The target is an HTH marR-type domain-containing protein from Bacteroidota.

Target sequence: MEDICTIKDIYKTLYQFEKAFAECNGMTINEAMILCCLKDGEAKTAGALSEFVGLSNSRISKVINAVEGKQLICRLINPNDKRQMLFSLTPEGRACIATMQGKDLGFDNFFTNLRKCLG

Starting binder sequence: MKFLNKEAKMEVGFEVWKAFKLVLANGKSEKKMRKVKRKTMKFIKGKQAKKDYKAIEKALKKLIKKIRRAN

Folding the sequences together gives this model.
């Protein structure tokens, strides 16, 4: 019973952090991780993004579409493999991840709250 | 995490968030803890940063134990 209550508190802590992250940054954590993965300047496949973010191929497609709809990434056909789509940051995407990197994203508070739940 | 610069804090923070999410979803996570260690160790330099990492590792182990008991 106590362990189930603790697990519920951890889910609540994650939810509250994810909600606050989105409100502060105008995008979900998963969307931000797309930008983070691409910030080295290398164009990457959906598979590489899927691995970095830790989502299935079907779930990553929805995240990619959301980020693309915000004009933060663009896609192109791989000139060396026309069956393969690559993604890269737009100038707006590069500015966005740079701004986030300079901010307090709340990870210290998030981790403190998790530790309190776990005792 | 206070002893990490903002870039390192973001990178480690994403990995920690992912780790807690995956542990909750699967409940089996010894390989995932090793993966978190490998991905974050390059940002964990010095006595104070090593203390931050140990706190993260301890928290993940506690969550794993609680999930195991609840199942």
């Amino acid at each position: 019973m106590e362990d189930i209550c603790t697990i519920k508190d951890i889910y609540k802590t994650l939810y509250q952090f994810e909600k606050a992250f989105a409100e502060c940054n105008g995008m979900t954590i998963n969307e931000a991780m797309i930008l983070c993965c691409l910030k080295d300047g290398e164009a990457k496949t959906a598979g590489a993004l899927s691995e970095f973010v830790g989502l299935s191929n079907s779930r990553i497609s929805k995240v990619i579409n959301a980020v693309e709809g915000k004009q933060l990434i663009c896609r192109l056909i791989n000139p060396n493999d026309k069956r393969q789509m690559l993604f890269s940051l737009t100038p707006e995407g590069r500015a966005c991840i740079a701004t986030m990197q300079g901010k307090d994203l709340g990870f210290d508070n998030f981790f403190t709250n998790l530790r309190k739940c776990l005792g | 995490m206070k002893f990490l610069n903002k870039e390192a804090k973001m990178e480690v923070g994403f990995e920690v968030w992912k780790a807690f999410k995956l542990v909750l979803a699967n409940g089996k996570s010894e390989k995932k803890m090793r993966k978190v260690k490998r991905k974050t160790m390059k940002f964990i330099k010095g006595k104070q940063a090593k203390k931050d990492y140990k706190a993260i590792e301890k928290a993940l182990k506690k969550l794993i134990k609680k999930i195991r008991r609840a199942n």

All structures and outcomes described here are model predictions, and none has been tested by experiment.

## Design 1: positions 10 and 70

The binder carrying p.Met10Leu/p.Ala70Lys ranks far worse than the starting sequence, which remains the baseline. In binder helix 1, Met10 rests against target Ile97, Gln101 and Leu105. Leucine keeps only Gln101 of these and adds Cys36, suggesting that methionine's longer reach matters. Lys70 also loses alanine's marginal contacts, so neither change can be blamed alone.

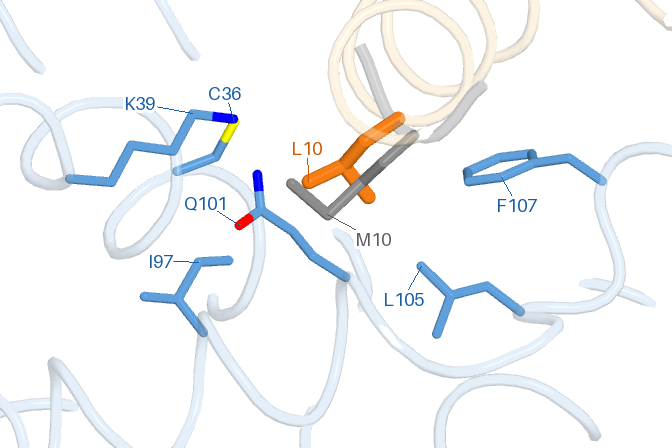
The p.Met10Leu site, with the old side chain in gray, the new one in orange and target residues, including Cys36, Ile97, Gln101 and Leu105, in blue. Each close-up shows one of several predicted models, with close polar atoms joined by dashes; the text follows the consensus of the predictions, so the two can differ.

## Design 2: positions 6 and 21

With p.Lys6Glu/p.Lys21Tyr, computed binding goes down. Glu6 loses lysine's hydrogen bond to the backbone of target Gly102. Tyr21 still touches target Leu14 but, being neutral, cannot keep the salt bridge to Glu18, which also loses its hydrogen bond from binder Trp17.

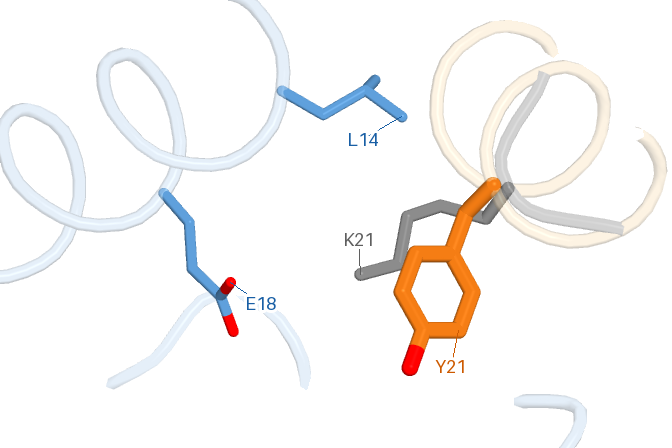
The change p.Lys21Tyr beside target Leu14 and Glu18.

## Design 3: positions 13 and 17

The pair p.Gly13Leu/p.Trp17Tyr comes out ahead in the prediction and becomes the baseline. Where glycine only grazes target Phe107, Leu13 reaches from helix 1 to Phe17, Leu105 and Phe107, plausibly filling a hydrophobic gap. Tyr17 preserves the hydrogen bond to target Glu18 and most of tryptophan's packing, exchanging Phe110 for Leu14. The two contributions cannot be separated.

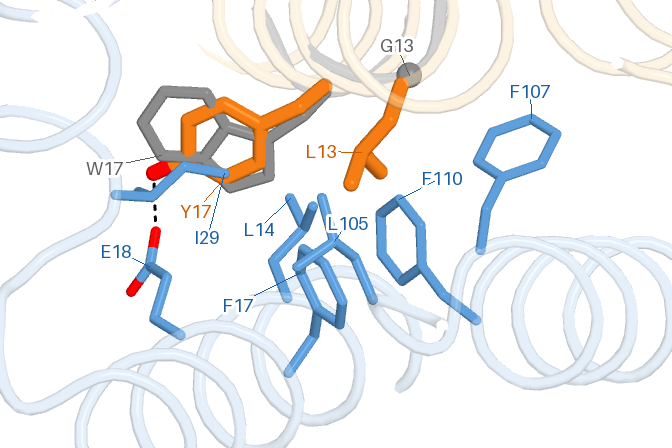
The changes p.Gly13Leu/p.Trp17Tyr among target Leu14, Phe17, Glu18, Leu105 and Phe107.

## Design 4: positions 55 and 67

In helix 3, p.Ala55Tyr/p.Ile67Met is predicted to diminish binding. The positions keep their respective target partners, Phe111 and Ile7, so their own contacts offer little explanation. Binder Phe20 moves from target Phe111 to Leu14, perhaps in response to the bulkier tyrosine.

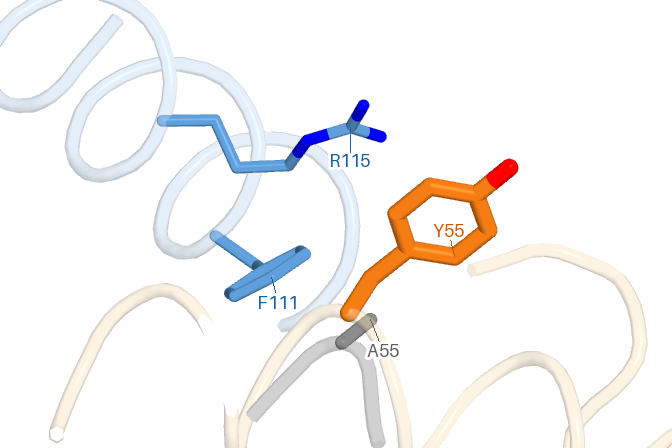
The change p.Ala55Tyr near target Phe111 and Arg115.

## Design 5: positions 2 and 6

Introducing p.Lys2Asn/p.Lys6Asp leaves the binder far behind in the prediction. Loop residue 2 loses a glancing contact with target Asp108, and residue 6 leaves target Gly102. Removing positive charge near an acidic residue may contribute, but these modest losses do not readily explain so large a drop.

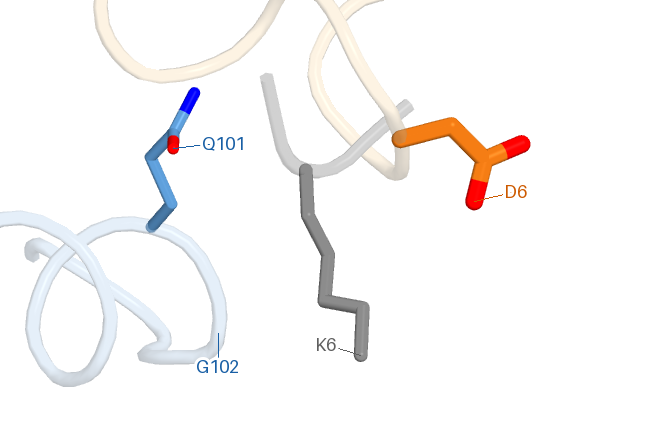
The change p.Lys6Asp with target Gln101 and Gly102.

## Design 6: position 37

The single change p.Lys37Leu ranks better and is carried forward. Neither side chain at this helix 2 position has a stable target contact. Elsewhere, binder Phe20 trades target Phe111 for Leu14 and Leu118, and binder Leu24 and Leu63 leave target Ile10. The benefit is presumably indirect, possibly through the binder's own packing.

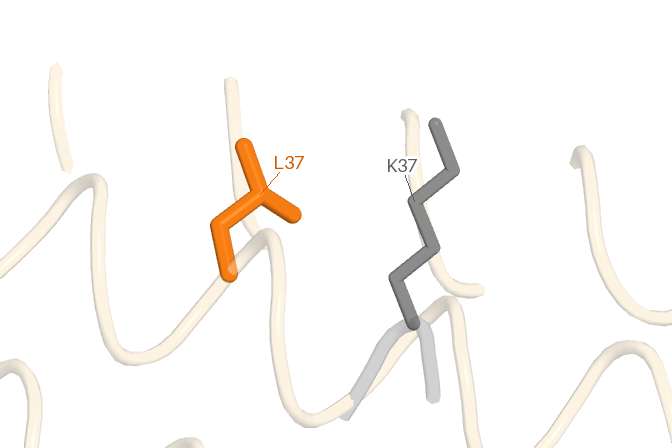
The change p.Lys37Leu, with the old binder superimposed on the new pose and no target residue near enough to draw.

## Design 7: positions 13 and 18

Computed binding goes down sharply with p.Leu13Phe/p.Lys18Ile. Phe13 exchanges target Leu105 for Phe110, while Ile18 retains target Met33 and Val53 but cannot donate lysine's hydrogen bond to the Phe52 backbone. A poorly fitting ring, the missing bond or both could be responsible.

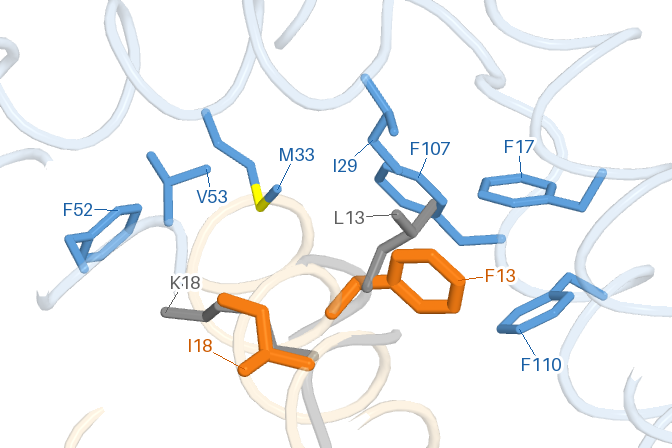
The changes p.Leu13Phe/p.Lys18Ile among target Phe17, Met33, Phe52, Val53, Phe107 and Phe110.

## Design 8: position 18

On its own, p.Lys18Tyr ranks worse than the baseline. Tyrosine stays against target Met33 and Val53 but hydrogen-bonds to Asn30 instead of the Phe52 backbone, and neighbouring binder Tyr17 loses target Met33. Both replacements of Lys18 thus forfeit the backbone bond, which suggests that its flexible amine suits this site.

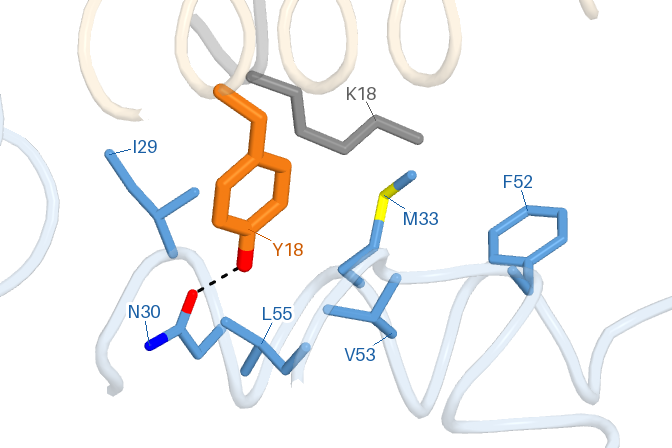
The change p.Lys18Tyr beside target Asn30, Met33, Phe52 and Val53.

## Design 9: positions 13 and 17

The combination p.Leu13Ala/p.Tyr17Val is predicted to diminish binding greatly. Val17 loses the hydrogen bond to target Glu18 and the packing against Leu14, Ile29 and Met33. Ala13 leaves target Leu105, although it meets Phe110 and Phe111 as the binder shifts. These smaller side chains probably fill the site less completely.

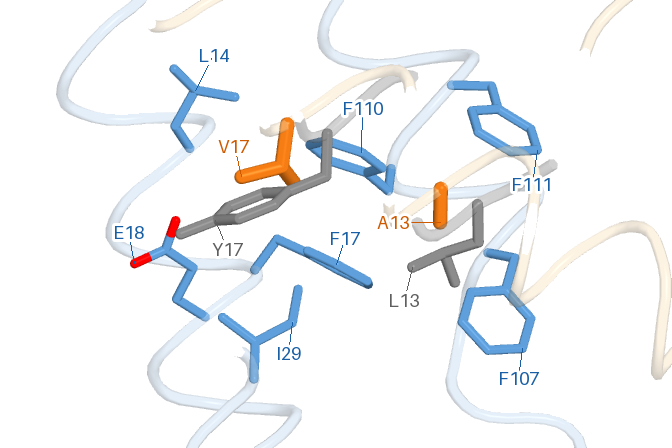
The changes p.Leu13Ala/p.Tyr17Val with target Leu14, Phe17, Glu18, Phe107 and Phe110.

## Design 10: positions 56 and 66

With p.Ile56Ala/p.Lys66Thr, the design ranks far worse. Ala56 no longer reaches target Phe111, and Thr66 gives up both the salt bridge to target Asp3 and the contact with Thr6. The binder repositions, as might be expected when helix 3 loses hydrophobic and charged anchors together.

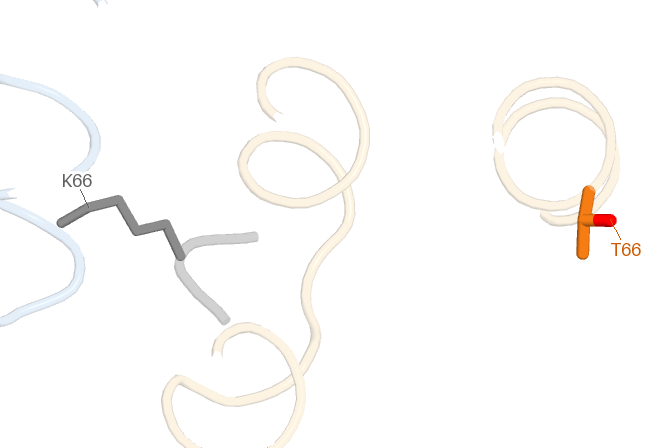
The change p.Lys66Thr, with the old binder overlaid on the new pose and no target residue close enough to show.

## Design 11: positions 20 and 62

The variant p.Phe20Leu/p.Lys62His comes out far behind in the prediction. Leu20 keeps target Leu114 but swaps Leu14 and Leu118 for Phe110 and Phe111 in an altered pose. His62 loses target Leu118 and the hydrogen bond to the Gly119 backbone. Together, the changes appear to release the target's C-terminal end.

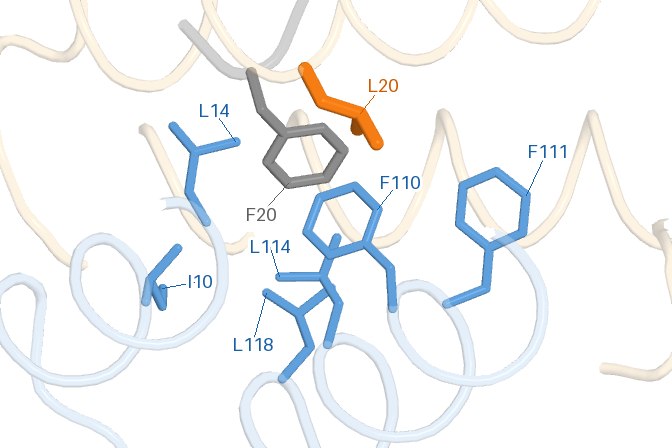
The change p.Phe20Leu among target Leu14, Phe110, Phe111, Leu114 and Leu118.

## Design 12: positions 24 and 67

For p.Leu24Lys/p.Ile67Met, computed binding falls steeply. Lys24 still lies against target Tyr11, but Met67 loses target Ile7 and the binder moves. Placing a charge in leucine's nonpolar setting may be costly, although Met67, also present in design 4, could share the responsibility.

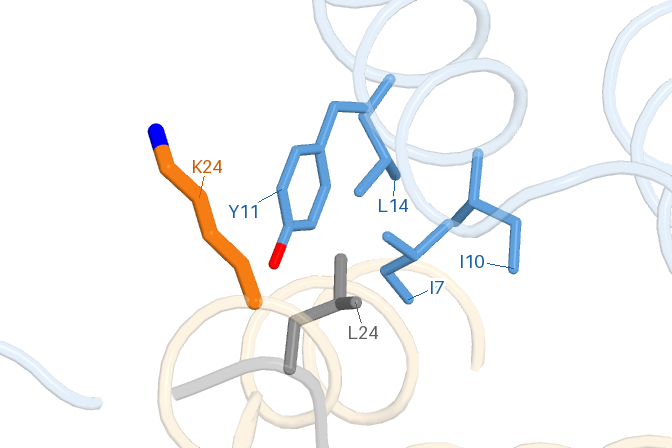
The change p.Leu24Lys near target Ile7, Ile10, Tyr11 and Leu14.

## Design 13: positions 6 and 48

The pair p.Lys6Asp/p.Gln48Leu is predicted to boost binding and joins the baseline. Asp6 loses the hydrogen bond to target Gly102 and only brushes that region, while loop residue 48 has no lasting target contact before or after. Elsewhere, binder Met1 gains a backbone hydrogen bond to target Asp108, and binder Met10 reaches target Lys39. Since Asp6 also appears in the much poorer design 5, the accompanying change or the background probably matters.

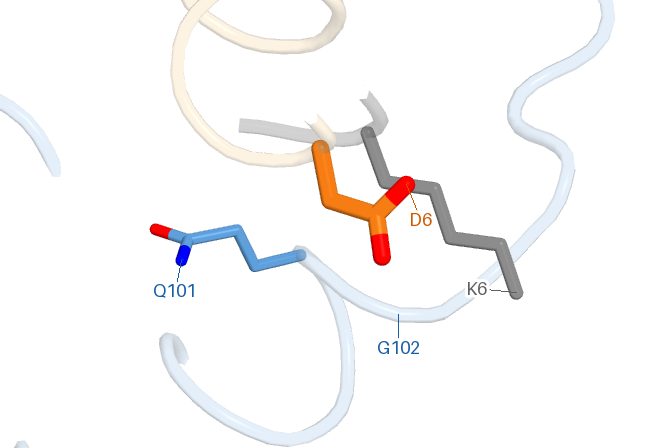
The change p.Lys6Asp alongside target Gln101 and Gly102.

## Design 14: position 59

The prediction for p.Ala59Ser is about level with the baseline, which keeps alanine. Both residues sit against target Phe111, suggesting that this helix 3 site tolerates a small hydroxyl without benefiting from it.

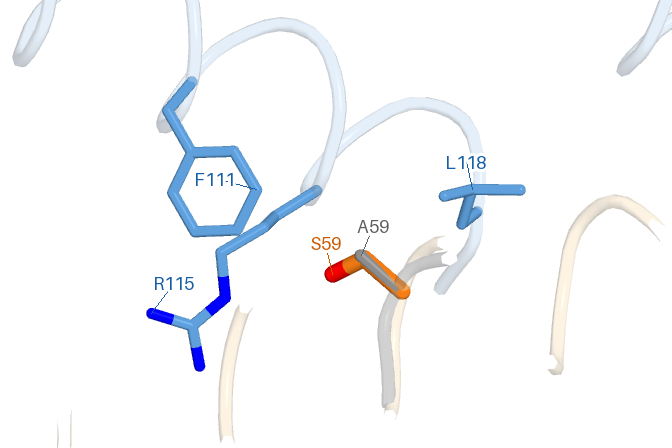
The change p.Ala59Ser with target Phe111, Arg115 and Leu118.

## Design 15: positions 17 and 21

The binder with p.Tyr17Leu/p.Lys21Tyr ranks far worse. Leu17 loses target Leu14 and Met33 and cannot hydrogen-bond to Glu18. Tyr21 does bond to that glutamate, but at the expense of lysine's salt bridge. Read with designs 2 and 9, this suggests that target Glu18 is best served by an aromatic donor at 17 and a cation at 21.

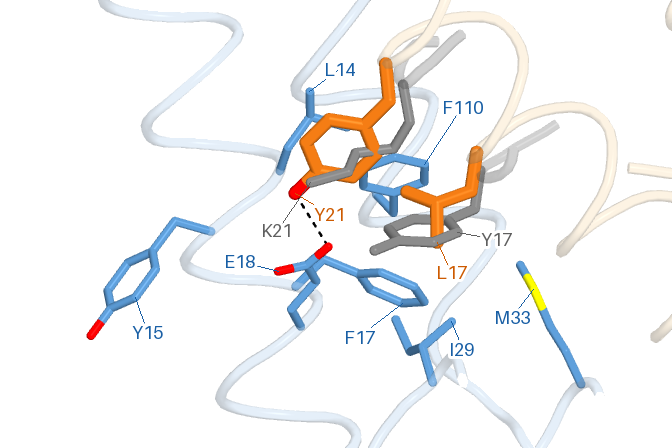
The changes p.Tyr17Leu/p.Lys21Tyr among target Leu14, Phe17, Glu18, Ile29 and Met33.

## Design 16: positions 20 and 66

With p.Phe20Trp/p.Lys66Gln, the design comes out behind in the prediction. Despite its size, Trp20 keeps only target Leu114, losing Leu14 and Leu118. Neutral Gln66 gives up the salt bridge to target Asp3 and merely skims Thr6. Either loss could account for the decline.

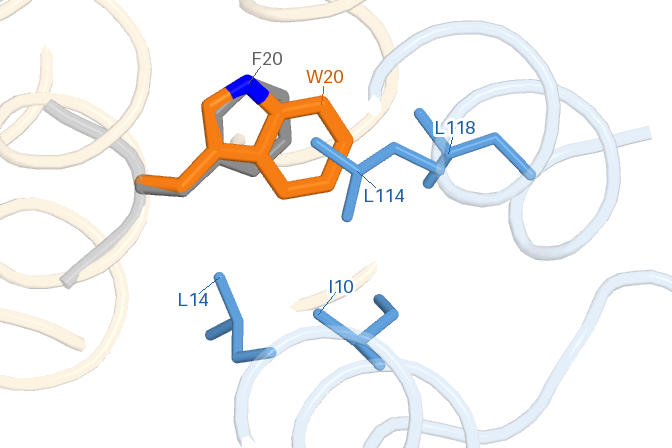
The change p.Phe20Trp near target Ile10, Leu14, Leu114 and Leu118.

## The resulting binder

Design 13 is the best overall, carrying p.Lys6Asp/p.Gly13Leu/p.Trp17Tyr/p.Lys37Leu/p.Gln48Leu. It ranks far better than the starting binder, and its interface is predicted with confidence.

Final binder sequence: MKFLNDEAKMEVLFEVYKAFKLVLANGKSEKKMRKVLRKTMKFIKGKLAKKDYKAIEKALKKLIKKIRRAN

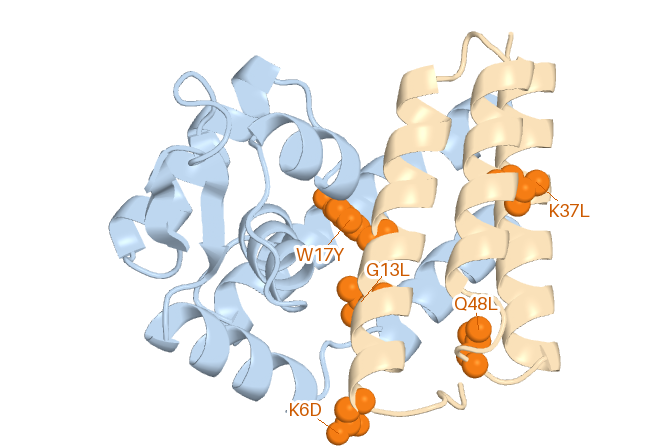
The final complex, with the target in pale blue, the binder in pale orange and side chains that differ from the start as orange spheres.

The predictions favor a hydrophobic face on binder helix 1. Flexible Met10 and aliphatic Leu13 meet target Leu105, Phe20 lies among target Leu14, Leu114 and Leu118, and nonpolar Leu24 covers target Tyr11. Binder Phe14, never varied, adds packing around target Met33. At binder position 17, an aromatic hydrogen-bond donor both packs and engages target Glu18. On helix 3, Ile56 and small residues at 55 and 59 surround target Phe111, while Ile67 meets target Ile7.

Around this core, the predictions favor binder lysines: Lys21 and Lys66 for salt bridges to target Glu18 and Asp3, and Lys18 and Lys62 for hydrogen bonds to the target backbone at Phe52 and Gly119. Away from the interface, leucine is preferred to lysine at binder position 37.

Because most changes come in pairs, individual preferences remain inferences. With that limit, the predictions favor keeping those four interface lysines and avoiding small side chains at binder positions 13, 17 and 56, extra bulk at 13, 20 and 55, and a charge at 24.